# Shaping a minibinder against Ribonuclease HII

The target is bacterial Ribonuclease HII.

Target sequence: MKHRYVVGIDEVGRGPIAGPVSVCAVLIPRNLGRKDFRGVRDSKKLSSKKREEWFLYMKDKKEKGRLNYAVASVGPKKIDDIGISKSIRLATKRAIDRLGVRPEECKVLLDGGLSAPSKFKDQKTIIKGEDKEFSIALASVIAKVTRDKKMRRLSGVYPHYLFEEHKGYGTFKHYQIIRKKGMCEIHRRSFIHL

Starting minibinder: MRDELTDLFEFIFGMLNENEDNEEAMKKAMEAFFGDLEDDFTVKVGKKGKEATEELFISMNKKQRKEFLDELVESGEIEKYVEKLAQTAKEEEQ

Backbone model:
């Protein structure tokens, strides 16, 4: 059976000790393909400027009805409550459901260890999928740009933690600040061992 | 949908409560999750509904925020809250 759509899914923010985990699902109709997204498979080498260019390109196509995407995030309180694995599954479900696509109309391609809800019977999880599939690479870019923007804004709320630099990751400097000032509301308390 | 918005509001209220004496920090906390076109809430209630919610949440104290969240959880009426905001936005547009 020929699917009308491909869905690419990736997560960002599994490892940080602060901020949300985010999952992007990208819905690509079959009439768009590799030529329409030339260069995105090199996203590992992309500057932050180039990632933003891809984000704006995708936003424009979504606004014109040529494709869709959705980002879902799960915050640190929920991560502490249910754990990171369940939080990622929850964000994945929320992101793909928000696309509004019928499960029988799409093939779902997911990065790494992610999985979609079982009602999406044609799904494939691909190790290093952002290197191999443009739909996953697009999801990776959108998720990263979106989460980085949230962490930059959260740096404005909590200026002394340097969230815009380390994006909530557990760097040596980040832990030093926590030892001196304590945790703030957006820290994942369950991830932090002092 | 109910659980998703409840999770978002709980997260937002945690930040607002932590910064209750700092209006600029509270505005930044609201913008961290309502300032992007990707947030599900803004899509449902429109720009005017988002702004009204931001003003409301910032104006509440800690007790009012807890009561608001408890009511949404207990009643299961988050859809009615969304409908009310959407209706308010339409009325302001005339």
């Amino acid at each position: 059976m020929k699917h009308r759509y491909v869905v690419g899914i990736d997560e960002v923010g599994r490892g940080p000790i602060a901020g949300p985990v985010s999952v992007c699902a990208v819905l690509i109709p079959r009439n768009l393909g590799r030529k329409d997204f030339r260069g995105v498979r090199d996203s590992k080498k992309l500057s932050s400027k180039k990632r933003e260019e891809w984000f704006l390109y995708m936003k424009d196509k979504k606004e014109k009805g040529r494709l869709n995407y959705a980002v879902a995030s799960v915050g640190p309180k929920k991560i502490d409550d249910i754990g990171i694995s369940k939080s990622i599954r929850l964000a994945t479900k929320r992101a793909i459901d928000r696309l509004g696509v019928r499960p029988e109309e799409c093939k779902v391609l997911l990065d790494g260890g992610l999985s979609a809800p079982s009602k999406f019977k044609d799904q494939k999880t691909i190790i290093k999928g952002e290197d191999k599939e443009f739909s996953i690479a697009l999801a990776s870019v959108i998720a990263k740009v979106t989460r980085d923007k949230k962490m930059r804004r959260l740096s404005g709320v909590y200026p002394h933690y340097l969230f815009e630099e380390h994006k909530g990751y557990g760097t040596f400097k980040h832990y030093q600040i926590i030892r001196k000032k304590g945790m703030c509301e957006i820290h994942r308390r369950s991830f932090i061992h002092l | 949908m109910r659980d998703e918005l409840t999770d978002l509001f709980e997260f937002i209220f945690g930040m607002l409560n932590e910064n209750e004496d700092n209006e600029e920090a509270m505005k930044k906390a609201m913008e961290a999750f309502f300032g992007d076109l990707e947030d599900d809430f803004t899509v449902k209630v429109g720009k005017k509904g988002k702004e009204a919610t931001e003003e409301l949440f910032i104006s509440m104290n800690k007790k009012q925020r807890k009561e608001f969240l408890d009511e949404l959880v207990e009643s299961g009426e988050i859809e009615k809250y969304v409908e009310k905001l959407a209706q308010t936005a339409k009325e302001e547009e005339q």

All structures and effects described here come from computational prediction, and real binding may differ.

## Helix 1 and the target's Y158 loop

Round 1 makes the binder edits E4H, E18R and E38N, which together are expected to hurt badly. In the starting design, E4 forms a salt bridge with target R98, E18 hydrogen-bonds to target Y158 and the E185 backbone, and E38 hardly reaches the target. The variant has no reliable placement, so its contacts are unknown. Losing the E4 salt bridge is one plausible cause.

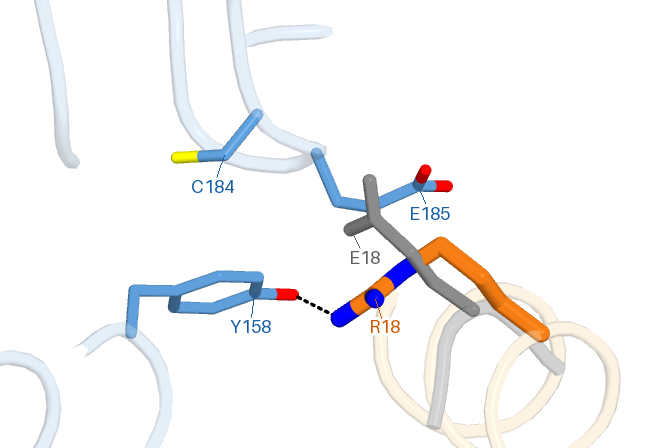
E18R near target Y158, C184 and E185, with the old side chain gray, the new one orange and target residues blue. In every panel, a dashed line is a polar contact in that particular model; a bond that most other predictions lack is treated as absent in the text.

Round 2 tries E18G, N19Y and L37V, and the result is expected to be a much weaker binder. The edits remove both side chains that hydrogen-bond to target Y158, and glycine may also loosen helix 1. L37 only grazes the target. No dependable complex emerges, and the starting design remains the current lead.

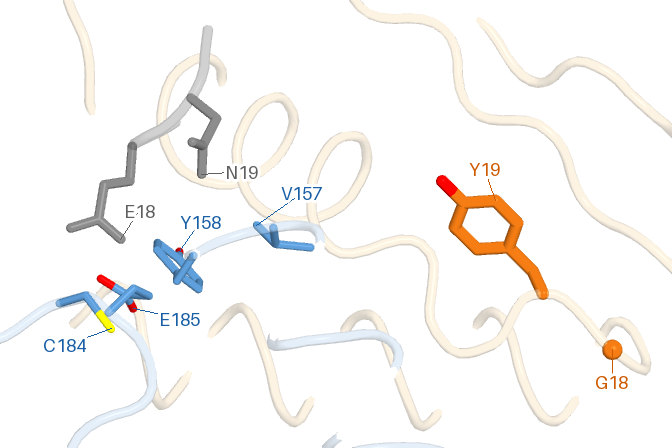
E18G and N19Y, overlaid on the earlier pose, near target V157, Y158, C184 and E185.

In round 3, R2E, N19H and G35N are predicted to be helpful, and all three enter the current lead. Where N19 hydrogen-bonds to target Y158, H19 rests against V157 and Y158 and bonds to the V157 backbone. N35 adds packing against target R153, while position 2 makes no lasting contact.

The binder also shifts. Its F11 gains target L154, and its D39 and D40 gain salt bridges to target R153 and K150, although its M15, E31 and A32 each lose a contact. The benefit may come from this new seating as much as from any one side chain.

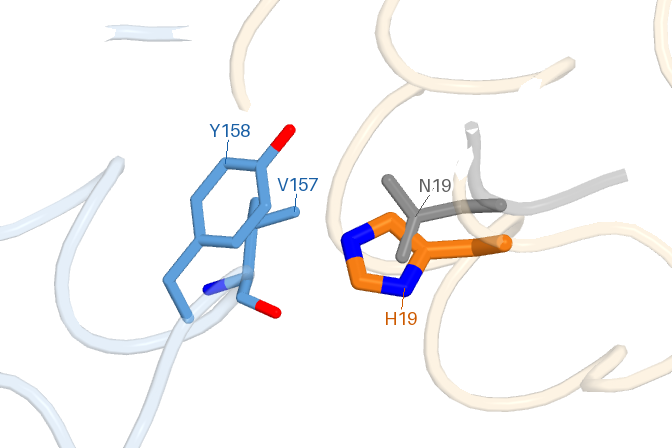
N19H beside target V157 and Y158.

## The start of helix 1 and the target's R94 and R98

Round 4 brings E4D, E54M and K80S, a set predicted to be very harmful. Of the three original residues, only E4 steadily engages the target, now pairing with both R94 and R98. The variant cannot be placed with confidence. Aspartate keeps the charge but is one carbon shorter, so reach may matter here.

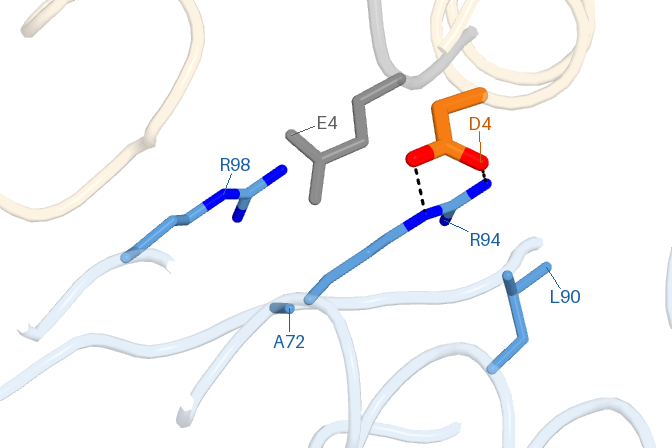
E4D with target A72, L90, R94 and R98.

Round 5 combines E4D with N17D and H19N, and is also expected to hurt severely. N17 has no steady partner, while H19N removes the ring lying against target V157 and Y158. Again the binding geometry is unresolved. The shared E4D is a natural suspect, though neither round isolates it.

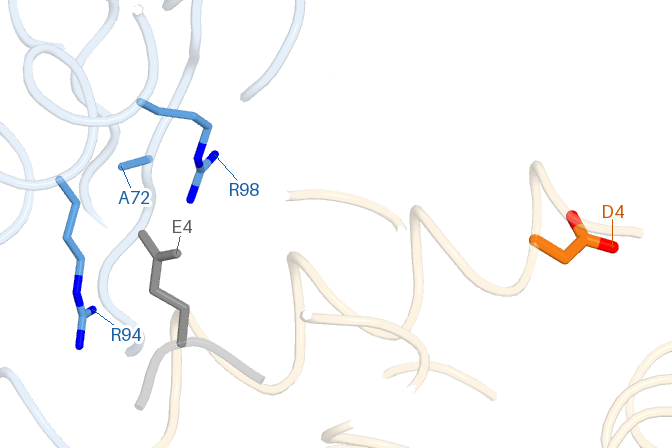
E4D, overlaid on the earlier pose, near target A72, R94 and R98.

## Both helices along the target's K150 to Y158 stretch

With A29Y, A32D and D36E, the round 6 variant is expected to be a far weaker binder. In the current lead, A29 sits against target V157, A32 against R153, and D36 forms a salt bridge with R153. No trustworthy pose shows the replacements, but larger side chains may crowd this close approach.

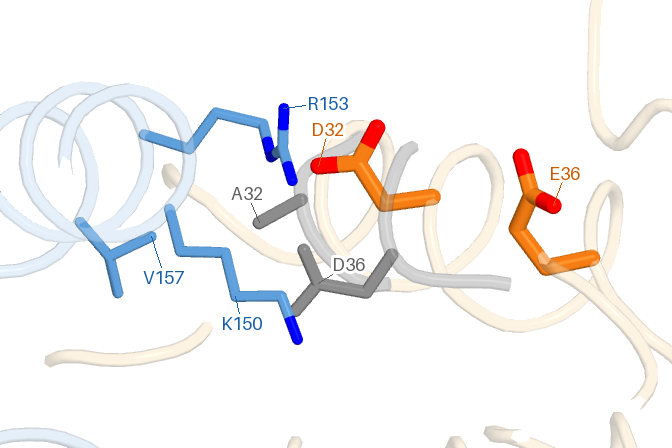
D36E and A32D, overlaid on the earlier pose, near target K150, R153 and V157.

Round 7 introduces A25W, N35Q and D36G, which are predicted to be strongly harmful. Before the edits, A25 just brushes target V157, while N35 and D36 both engage target R153. The variant finds no convincing position. Glycine removes a salt bridge and may destabilize helix 2, and tryptophan may be too bulky.

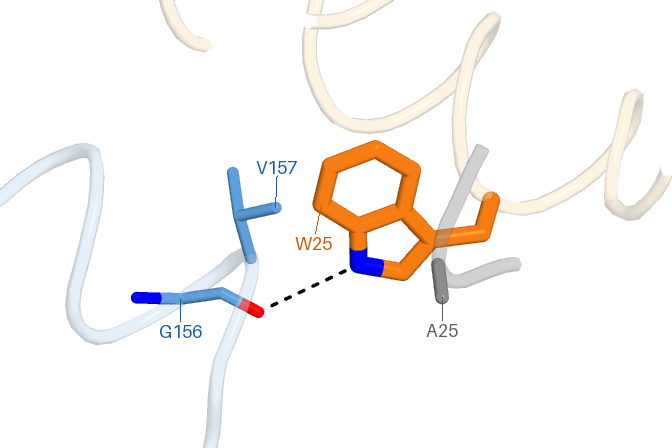
A25W beside target G156 and V157.

Round 8 makes M15L, A32V and E55K. They are expected to help greatly, and this variant becomes the current lead. M15 lies against target L154 and Y158, whereas L15 contacts Y158 and E185. V32 keeps alanine's contact with target R153 and also reaches L154, plausibly covering that nonpolar side chain with little added bulk. Position 55 has no steady contact either way.

Nearby, binder N35 gains a hydrogen bond to target R153, and binder D36 moves its salt bridge from R153 to K150. Better nonpolar fit is a likely explanation, but the credit cannot be divided among the edits.

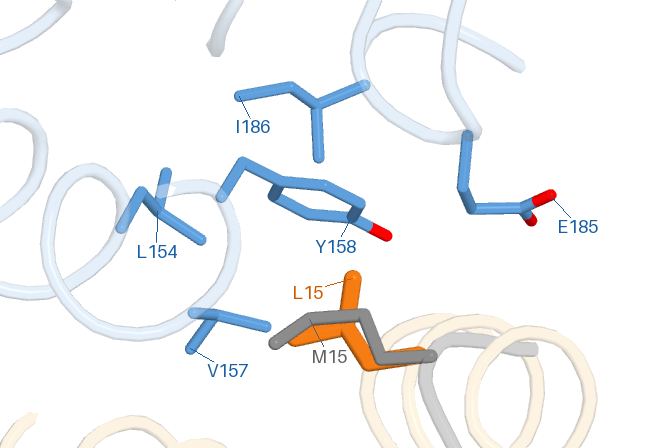
M15L among target L154, V157, Y158, E185 and I186.

Round 9 applies E18A, D21K and N35G, giving what is expected to be a stronger binder. All three pass into the current lead. A18 gives up glutamate's hydrogen bonds but still touches target E185, without placing two negative charges together. G35 loses the hydrogen bond to target R153, position 21 stays unengaged, and binder D39 gains salt bridges with target K149 and K150.

Less repulsion and the new charge pairs may outweigh the losses, which include one contact each from binder L15 and H19. Removing the acid is no guarantee, however, since E18R and E18G also do so, alongside other edits.

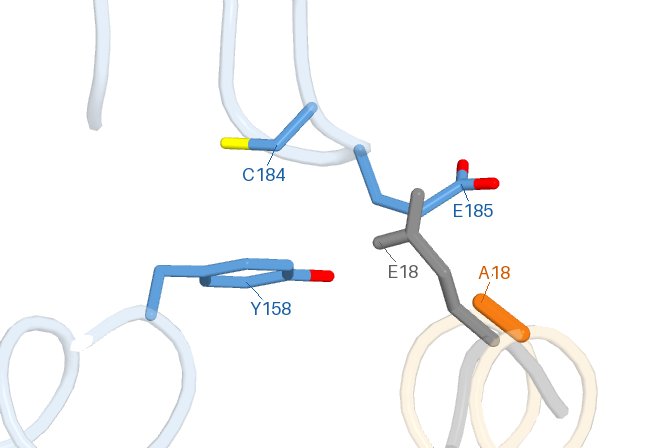
E18A near target Y158, C184 and E185.

In round 10, D3M, A18I and K28L are expected to hurt considerably. In the current lead, D3 only skims target R94, A18 meets E185, and K28 lies across G156 and V157. Isoleucine may fit poorly where alanine suffices, but without a reliable complex the contacts do not settle the cause.

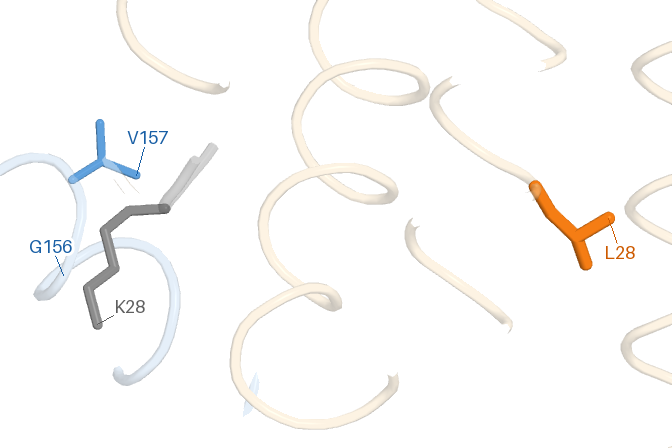
K28L, overlaid on the earlier pose, beside target G156 and V157.

Round 11 tests L15N, A29L and V32E, a combination predicted to be highly harmful. Polar groups replace L15, which lies against target Y158, and V32, which meets target R153 and L154. Leucine adds bulk where A29 grazes target V157. The new arrangement is uncertain, but lost nonpolar packing is a reasonable inference.

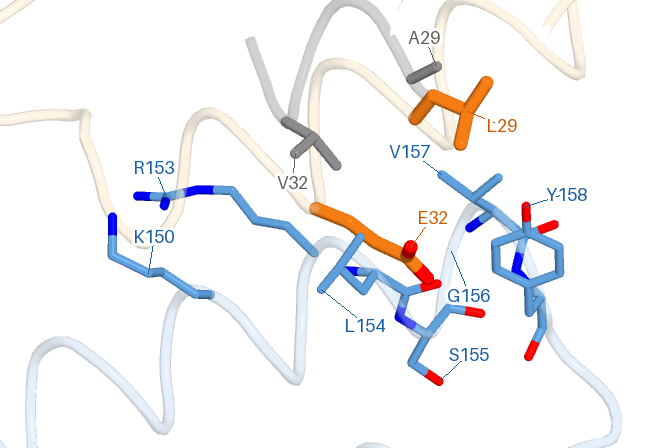
V32E and A29L, overlaid on the earlier pose, near target K150 and R153 through Y158.

## The salt bridges and neighboring packing sites

E4L, L15F and D40P make up round 12, whose variant is expected to be a much weaker binder. Leucine cannot replace E4's salt bridges to target R94 and R98. Proline removes D40's pairing with target K150 and may distort helix 2, while phenylalanine could crowd target Y158. No clear pose distinguishes these possibilities.

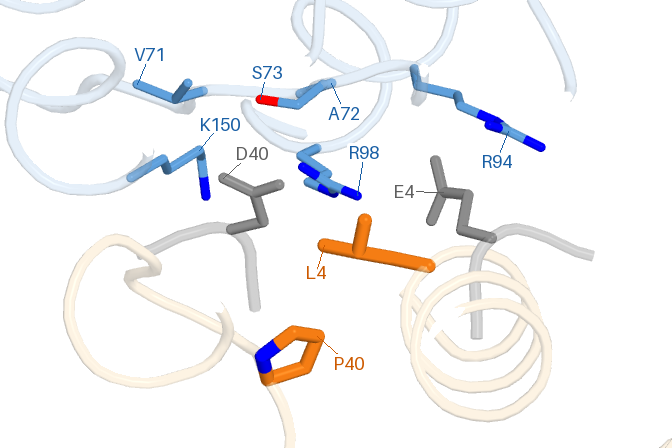
E4L and D40P, overlaid on the earlier pose, with target residues including R94, R98 and K150.

Round 13 makes G35S, D36S and F41W, which are predicted to be very harmful. S35 gains a hydrogen bond to target R153, but S36 scarcely reaches target K150, and binder D39 loses its salt bridge to that lysine too. W41 only brushes target R98, against which F41 packs. Contacts along helix 1 also change. Losing two charge pairs with K150 probably outweighs the added hydrogen bonding.

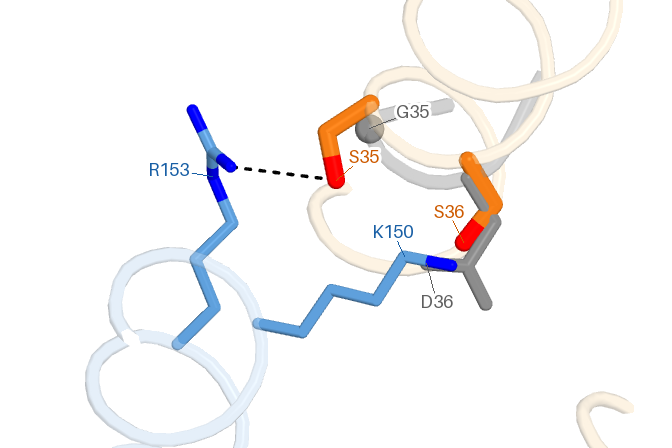
G35S and D36S beside target K150 and R153.

Round 14's edits, E4Q, A29G and D36N, are expected to hurt greatly. The amides nearly preserve the shapes of E4 and D36 but lack the charge that pairs them with target R94, R98 and K150. The variant has no settled placement. This suggests that charge matters, although glycine at the lightly contacting position 29 could also weaken helix 2.

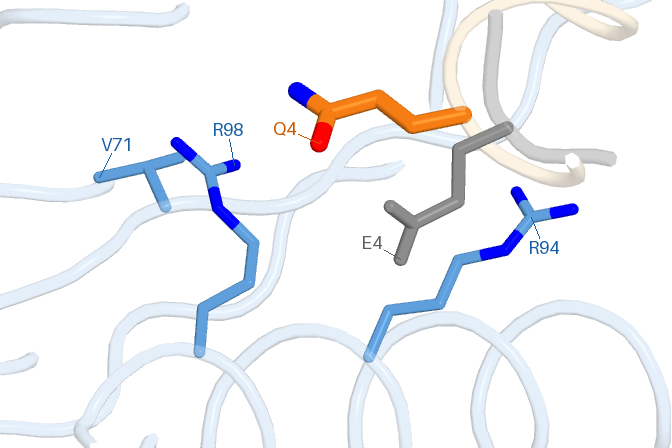
E4Q with target V71, R94 and R98.

Round 15 combines E4P, V32L and D39Y, and a far weaker binder is expected. The edits remove E4's salt bridges and those from D39 to target K149, K150 and R153. Leucine may also overfill valine's place against target L154. With no credible pose, its effect cannot be separated from the loss of two acids.

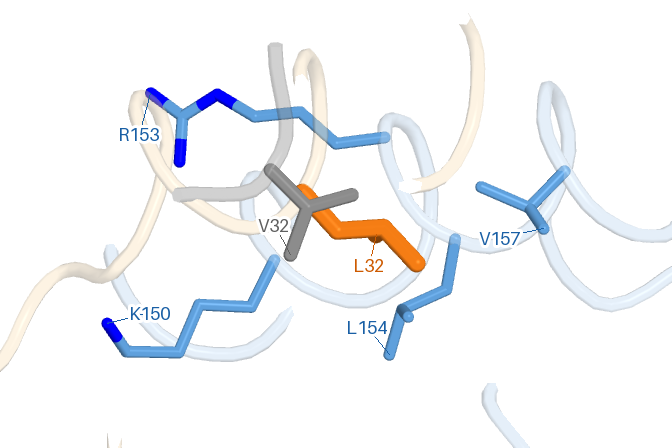
V32L, overlaid on the earlier pose, near target K150, R153, L154 and V157.

In round 16, D7A, F11Q and K28H are predicted to be severely harmful. In the current lead, D7 pairs with target K78 and R94, F11 covers target L154 and I186, and K28 rests on target G156 and V157. The variant's contacts cannot be established, but losing an acid and an aromatic ring together plausibly loosens helix 1's hold.

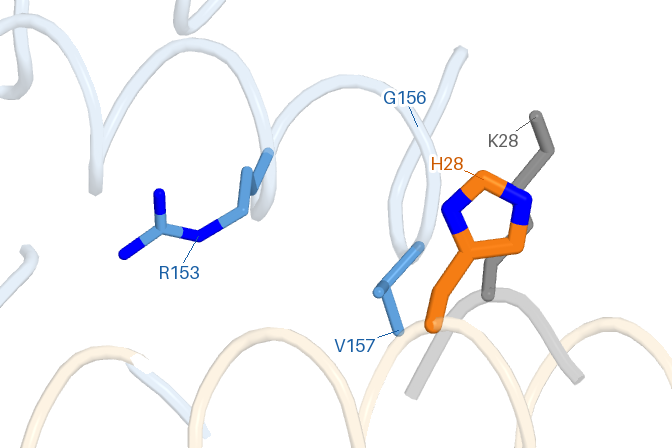
K28H near target R153, G156 and V157.

## What the target wants from a binder

The best design overall comes from round 9 and is expected to be a much stronger binder than the start. It carries R2E, M15L, E18A, H at position 19, D21K, A32V and E55K, with position 35 back to glycine.

Final sequence: MEDELTDLFEFIFGLLNAHEKNEEAMKKAMEVFFGDLEDDFTVKVGKKGKEATEKLFISMNKKQRKEFLDELVESGEIEKYVEKLAQTAKEEEQ

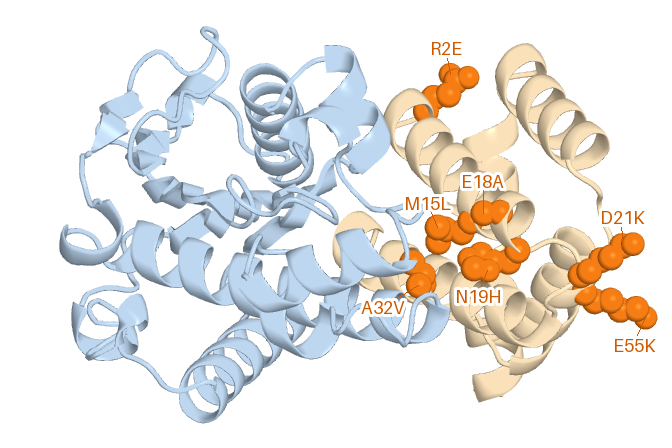
The final complex, with the target pale blue, the binder pale orange and side chains that differ from the start as orange spheres.

The predictions favor acidic side chains facing two basic patches. Binder E4 and D7 meet the target's K78, R94 and R98 patch, while binder D36, D39 and D40 meet its K149, K150 and R153 patch.

They also favor well-fitted packing: binder F11 against target L154 and I186, L15 and H19 against Y158, K28 across G156 and V157, V32 against R153 and L154, and F41 against R98. A small, neutral alanine at binder position 18 appears to suit the spot beside target E185.

The predictions disfavor sets of edits that shorten E4, neutralize the salt-bridging acids, make positions 11, 15 or 32 polar, add bulk at 25 or 29, or put proline in the contacting helices. Because every round changes three residues together, these preferences for individual positions remain inferences.